# Mutating a nanobody against a bacterial metallopeptidase family protein

The target was a metallopeptidase family protein from bacteria.

Target sequence: MVNLSQKEFDRMVHLAIRRIPEAIRKQLHNIIITVQRRPSRKLLAELDLPADEPLLGIFQGTPLTERSATVPPLYPDTIFLFQEPLEAMCANLEELQLEIEITVVHEVAHYLGMGEAELAALGYE

Starting nanobody, numbered sequentially along its chain: QVQLQESGGGLVQAGGSLRLSCAASGNIFSTDRMGWYRQAPGKEREFVAAISGFGSTYYADSVKGRFTISRDNAKNTVYLQMNSLKPEDTAVYYCASRLRWYWGQGTQVTVSS

Here is the predicted structure of the unmutated complex.
Amino acid sequence: MVNLSQKEFDRMVHLAIRRIPEAIRKQLHNIIITVQRRPSRKLLAELDLPADEPLLGIFQGTPLTERSATVPPLYPDTIFLFQEPLEAMCANLEELQLEIEITVVHEVAHYLGMGEAELAALGYE
Amino acid sequence: QVQLQESGGGLVQAGGSLRLSCAASGNIFSTDRMGWYRQAPGKEREFVAAISGFGSTYYADSVKGRFTISRDNAKNTVYLQMNSLKPEDTAVYYCASRLRWYWGQGTQVTVSS
């Protein structure tokens, strides 16, 4: 069972991000990555997800493919990572690092409007 | 888009077993987290079980010890083995992927007392 301090978890996030291919990682300069303990009930309701969903992460903001040249985004583009669900989903630290990496990659793909074929070409099939 | 098809539901007496299947059409990513969910009439959808791309599993407390989630990436299929079924397990069961925030059509499980 994985159970890290907040500081240890933040370090794991940084390690996981460094494994992400440069083509994706460079997009993170425009995206805030923040860690929360667990998803709020309000967030889950807004996403039409069950109140007990162990959500691992979520992108909040306007994907590049949906941006308007004339209407600025209301909030900074942010990827939330949820520490408790991520730790509960993983058997050890190696799996946790990989799951954080995959979670970030999938949320950046949402931001970029990437499809399944593009993710597969980067090794995330 | 990935499309998900649930099957294997039916009518079963309390204490019985069922095995649900979730077949993906299109590409299902072997690293993607898959989950099972359920919704009983008049209730909100609830989480049941999840499996990571690495095979690690997580269960709602209400099903822990009775249900087992598994995956076969070669067949693009996720399974839910349901044992020791109770009337409160009666629901439409759905599978979902975190890359797709949409629900399949579901499969009805009815557990009679």
């Amino acid at each position: 069972m994985v159970n890290l301090s907040q500081k240890e978890f933040d370090r794991m996030v940084h390690l996981a991000i460094r494994r992400i291919p440069e083509a994706i990682r460079k997009q993170l300069h425009n995206i805030i990555i923040t860690v929360q303990r667990r998803p709020s009930r309000k967030l889950l309701a807004e996403l039409d997800l069950p109140a007990d969903e162990p959500l691992l992460g979520i992108f909040q903001g306007t994907p590049l493919t949906e941006r308007s040249a004339t209407v600025p985004p209301l909030y900074p583009d942010t990827i939330f990572l949820f520490q408790e669900p991520l730790e509960a989903m993983c058997a050890n630290l190696e799996e946790l690092q990989l799951e954080i990496e995959i979670t970030v990659v999938h949320e950046v793909a949402h931001y970029l409007g990437m499809g399944e074929a593009e993710l597969a070409a980067l090794g995330y099939e | 888009q990935v499309q998900l098809q649930e099957s294997g539901g039916g009518l079963v007496q309390a204490g019985g077993s069922l095995r649900l299947s979730c077949a993906a059409s299109g590409n299902i990513f072997s690293t993607d987290r898959m989950g099972w969910y359920r919704q009983a009439p008049g209730k909100e959808r609830e989480f049941v079980a999840a499996i990571s791309g690495f095979g690690s599993t997580y269960y709602a407390d209400s099903v822990k010890g009775r249900f087992t989630i598994s995956r076969d990436n070669a067949k693009n299929t996720v399974y839910l083995q349901m044992n020791s079924l109770k009337p409160e397990d009666t629901a439409v069961y759905y599978c979902a992927s975190r890359l797709r925030w949409y629900w399949g059509q579901g499969t009805q499980v009815t557990v009679s007392s």

Every structure and binding outcome described here was computed rather than measured.

Variant 1. R98F replaced a CDR3 arginine that formed a salt bridge with target Glu99 and hydrogen bonds with Thr103 and His106. Predicted binding was far weaker than for the starting design, which remained the reference. The complex could not be modelled reliably, so the new contacts are unknown; a rigid aromatic ring may fit poorly here.

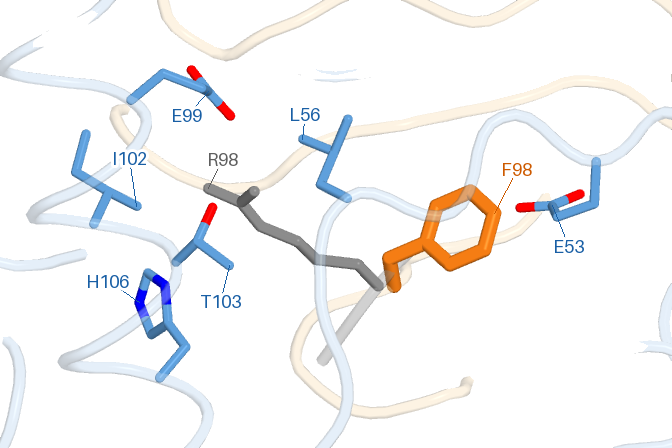
R98F near target Glu99, Thr103 and His106, with the old side chain gray, the new one orange and target residues blue. Throughout, dashed lines are the polar contacts of just the one model drawn; some don't hold up in repeat predictions, and the text doesn't count them.

Variant 2. F54Y added a hydroxyl to a CDR2 ring lying against target Leu98 and Ile102. Predicted affinity was about the same, and the reference stayed. Tyrosine kept both contacts, suggesting that this hydrophobic patch accepts either ring.

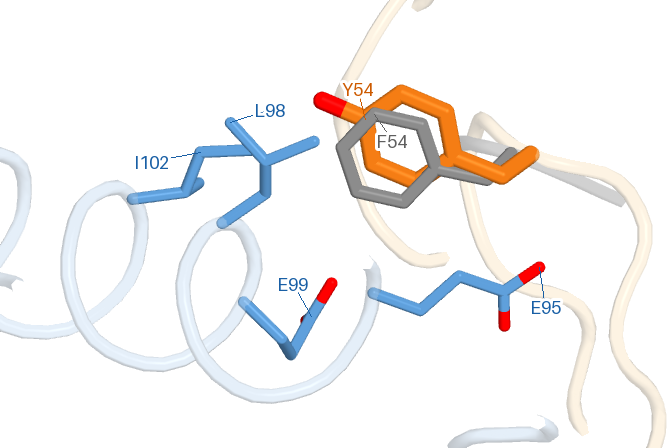
F54Y beside target Leu98 and Ile102.

Variant 3. R33K changed a CDR1 arginine that paired with target Glu53 and touched Leu56. The mutation was predicted to be tolerated, but was not kept. Lysine still touched Leu56 and paired with target Glu99, while binder Arg98 picked up Glu53. The positive charges apparently could trade acidic partners.

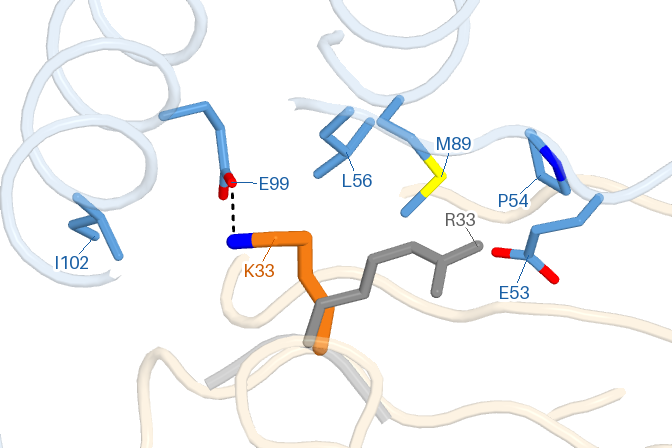
R33K with target Glu53, Leu56 and Glu99.

Variant 4. T31N altered a CDR1 threonine that touched target Ile102 and hydrogen-bonded to the Glu125 backbone. Predicted binding hardly changed, leaving the reference in place. Asparagine bonded to the backbone of target Gly123 instead, perhaps offsetting the lost contacts.

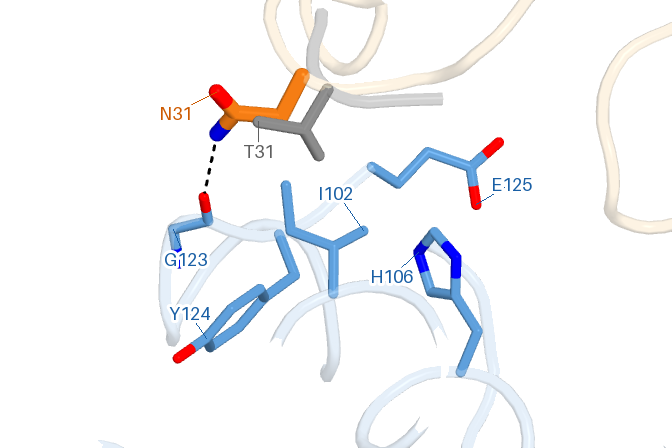
T31N near target Ile102, Gly123 and Glu125.

Variant 5. R100Y replaced a CDR3 arginine with no consistent target contact. Predicted affinity was higher, and this variant became the reference. Tyrosine rested against target Glu116, and binder Arg98 gained a salt bridge to target Glu53. The broad ring probably supplied contact surface that the flexible arginine had not.

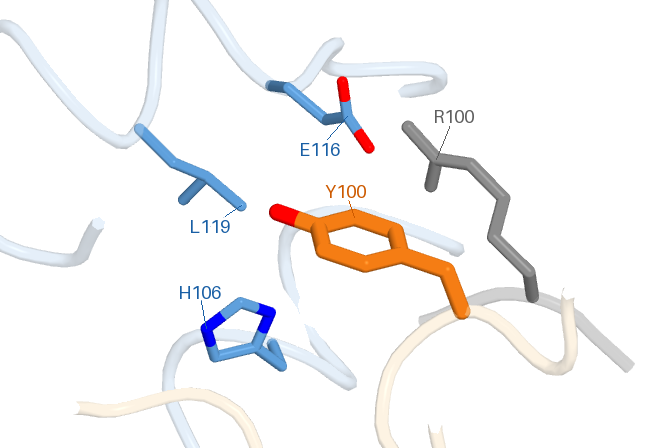
R100Y with target His106, Glu116 and Leu119.

Variant 6. R98T removed the CDR3 arginine, which now paired with target Glu53 and hydrogen-bonded to the Pro54 backbone. The mutation was predicted to be advantageous and joined R100Y in the reference. Threonine made no lasting target contact, but binder Arg33 now engaged target Glu99 and Thr103. Position 98 evidently did not need a charge. A small residue may leave room for Arg33, where the bulky phenylalanine might have crowded the site.

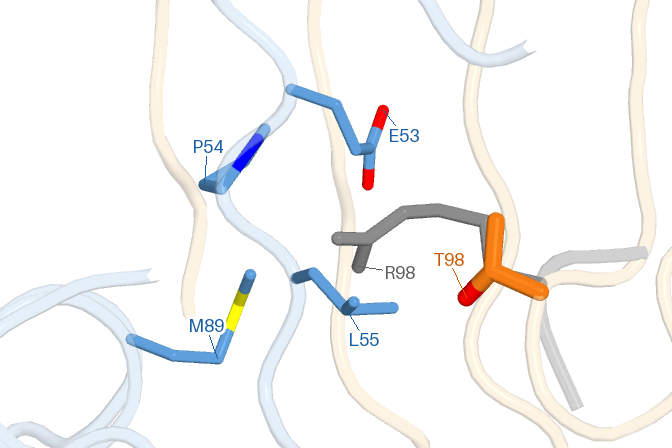
R98T near target Glu53 and Pro54.

Variant 7. L99F enlarged a CDR3 leucine that lay against target Ile102 and His106. With predicted affinity essentially unchanged, leucine was retained. Phenylalanine kept His106, lost Ile102 and made a backbone hydrogen bond to target His110, plausibly an even exchange.

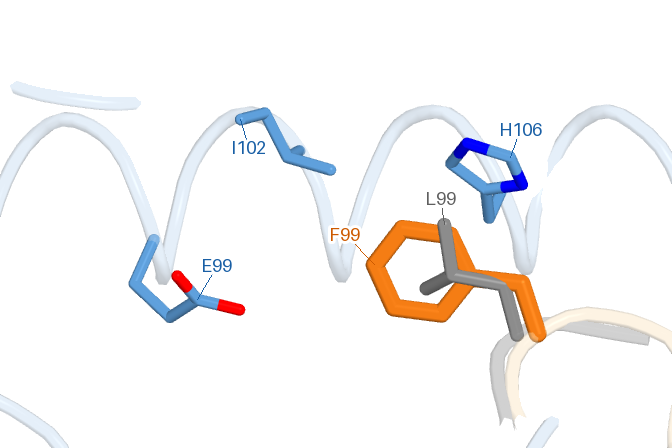
L99F beside target Ile102 and His106.

Variant 8. R33K returned, with the CDR1 arginine now touching target Leu56, pairing with Glu99 and hydrogen-bonding to Thr103. Predicted binding was again similar, and the reference held. Lysine paired with target Glu53, bonded to the Pro54 backbone and touched Leu56 and Met89. Either glutamate seemed an adequate partner for a long, positive side chain.

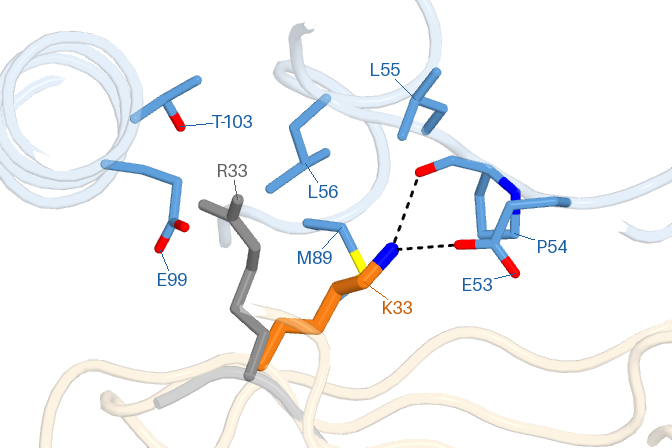
R33K among target Glu53, Pro54, Leu56, Met89 and Glu99.

Variant 9. R33M put an uncharged chain in place of the same arginine, the partner of target Glu99 and Thr103. Predicted affinity was lower, so arginine stayed. Methionine touched target Leu56 and Met89 but made no polar bonds. Since lysine had been tolerated, the missing charge was the likely cause.

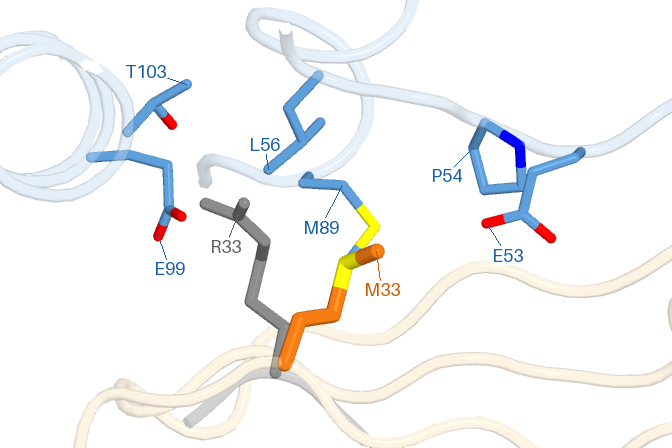
R33M with target Leu56, Met89, Glu99 and Thr103.

Variant 10. Y58G removed a CDR2 ring that rested on target Pro54 and Ala88. This was predicted to be severely damaging and was discarded. Glycine only grazed target Met89. Without a side chain, it probably left the nonpolar patch uncovered, and it may also have loosened the binder's backbone.

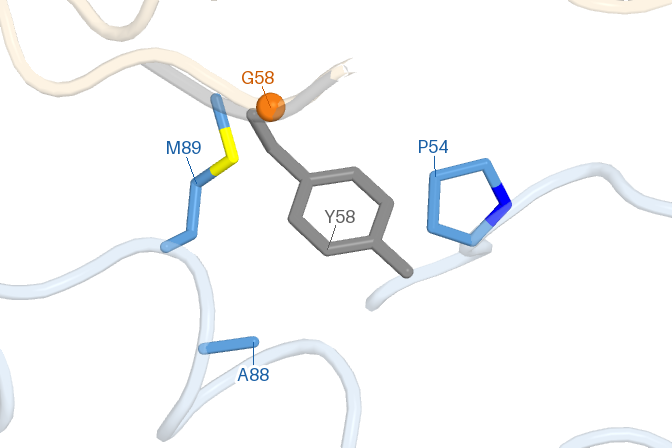
Y58G beside target Pro54, Ala88 and Met89.

Variant 11. T31G stripped the side chain from the CDR1 threonine touching target Ile102. Predicted binding stayed about level, and the reference was unchanged. Glycine made only marginal contact with target Glu125, suggesting that the threonine side chain contributed little.

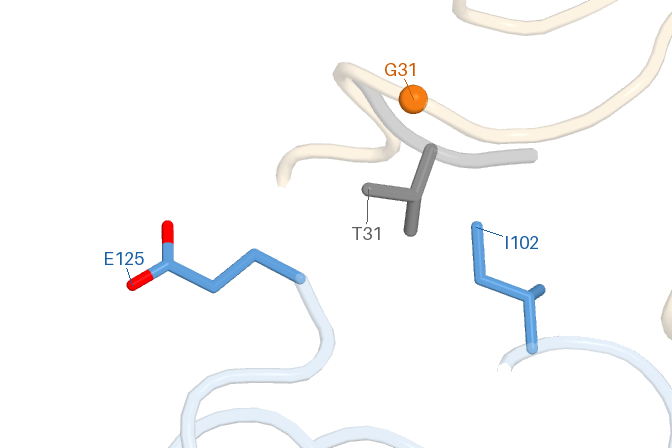
T31G near target Ile102 and Glu125.

Variant 12. S52G trimmed a CDR2 serine that just brushed target Met89 and Glu99. Weaker predicted binding ruled the variant out. Glycine still brushed Met89, and binder Ser56 gained a hydrogen bond to that residue's backbone. These contacts do not explain the loss, though added loop flexibility might.

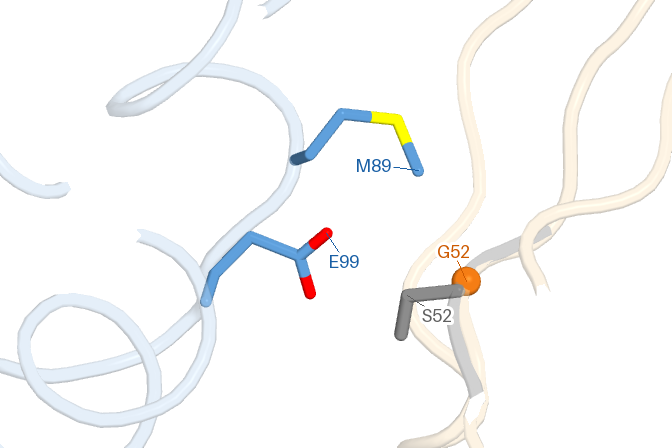
S52G with target Met89 and Glu99.

Variant 13. R33N placed a short, neutral amide where the CDR1 arginine reached target Leu56, Glu99 and Thr103. Predicted affinity was far lower, and the reference stood. No dependable binding geometry emerged. Asparagine presumably lacked both the charge to pair with a glutamate and the length to lie along Leu56.

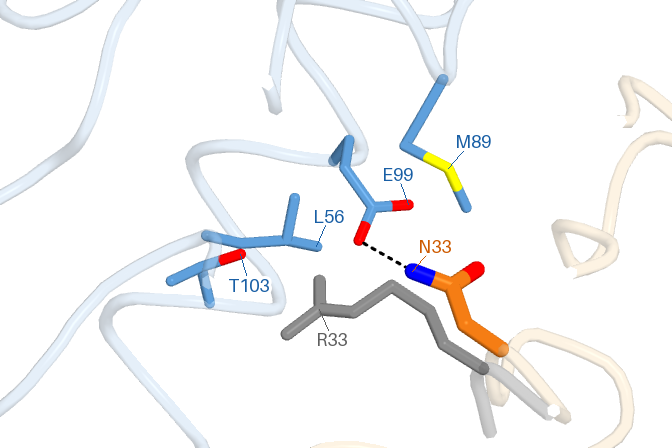
R33N near target Leu56, Glu99 and Thr103.

Variant 14. R33L exchanged that arginine, with its bonds to target Glu99 and Thr103, for a branched hydrophobic residue. Predicted binding was much weaker, and the mutation was dropped. Leucine touched target Leu56 and Met89, but the nanobody shifted and its Tyr100 lost target His106. Beyond lacking charge, leucine may have adapted to the site less easily than flexible methionine.

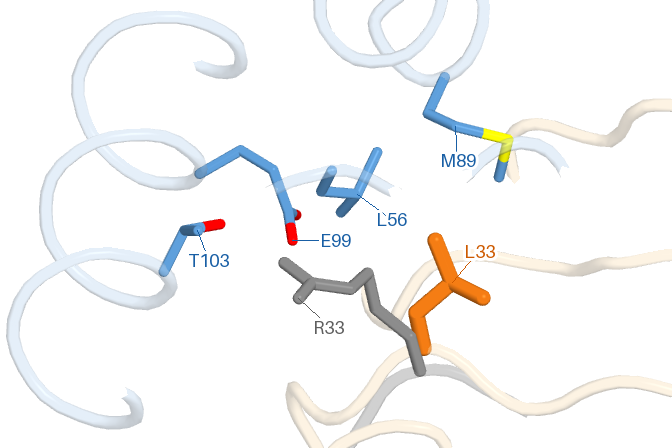
R33L among target Leu56, Met89, Glu99 and Thr103.

Variant 15. S52N lengthened the CDR2 serine that scarcely reached target Met89 and Glu99. Predicted affinity was higher, making this the new reference. Asparagine settled against Met89 and hydrogen-bonded to target Glu95 and Glu99. Its amide likely spanned a gap too wide for serine, donating hydrogen bonds to the acidic face of the helix.

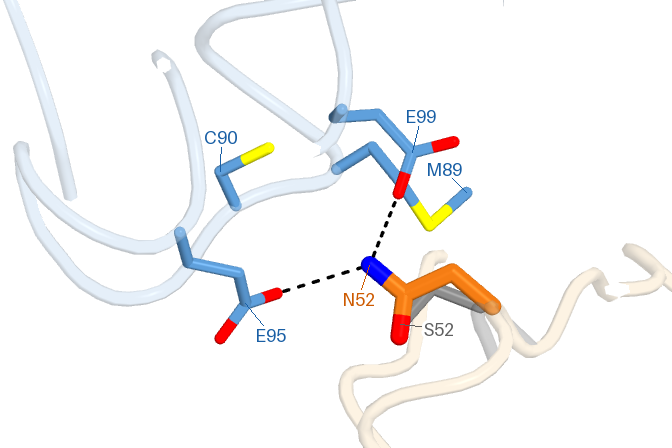
S52N with target Met89, Glu95 and Glu99.

Variant 16. T31V swapped hydroxyl for methyl on the CDR1 threonine, which touched target Ile102 and bonded to the Glu125 backbone. The mutation was predicted to be tolerated, without gain, and was not adopted. Valine had no persistent target contact, and binder Asn52 lost its bond to target Glu99. The contacts do not explain why these losses cost so little.

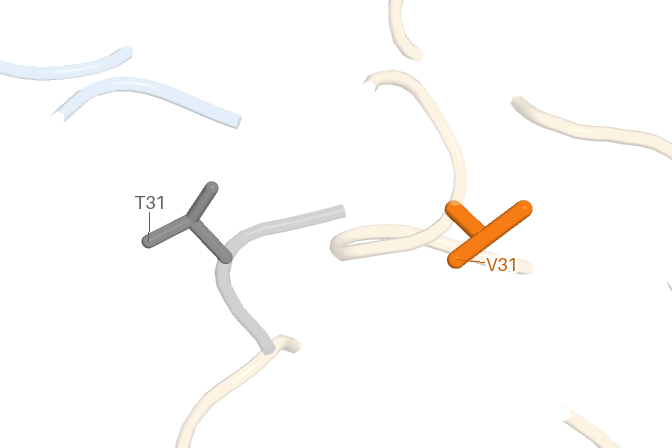
T31V, with the old binder laid onto the new pose and no target residue close enough to draw.

The best design overall was variant 15, carrying S52N+R98T+R100Y. Its interface was modelled with confidence, and its predicted binding was far stronger than that of the starting nanobody.

Final sequence: QVQLQESGGGLVQAGGSLRLSCAASGNIFSTDRMGWYRQAPGKEREFVAAINGFGSTYYADSVKGRFTISRDNAKNTVYLQMNSLKPEDTAVYYCASTLYWYWGQGTQVTVSS

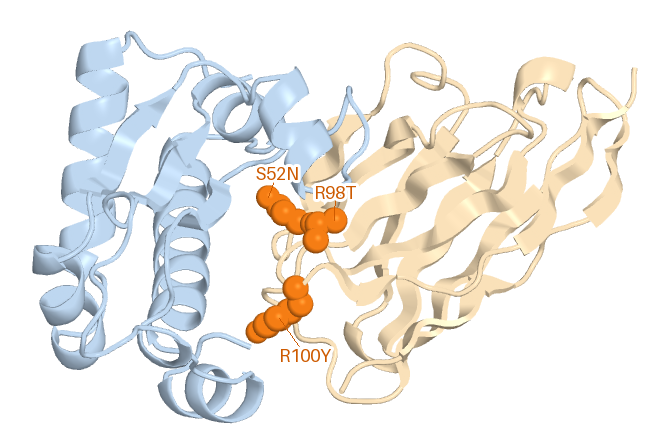
The final complex, with the target pale blue, the binder pale orange and the side chains of S52N+R98T+R100Y as orange spheres.

Against this acidic surface with nonpolar patches, the predictions favored a long, positive side chain at binder position 33, either arginine or lysine, within reach of target Glu99 or Glu53. Positive charge was not useful everywhere: a small threonine was preferred to arginine at binder position 98, as was tyrosine at 100, lying against target His106 and Glu116.

In CDR2, the predictions favored asparagine at 52 to bond with target Glu95 and Glu99, and keeping tyrosine at 58 over target Pro54 and Ala88. Binder position 54 accepted phenylalanine or tyrosine against target Leu98 and Ile102, binder position 99 accepted leucine or phenylalanine, and position 31 tolerated every substitution tried. The changes predicted to weaken binding, and so to be avoided, were neutral residues at binder position 33, phenylalanine at 98, and glycine at 52 or 58.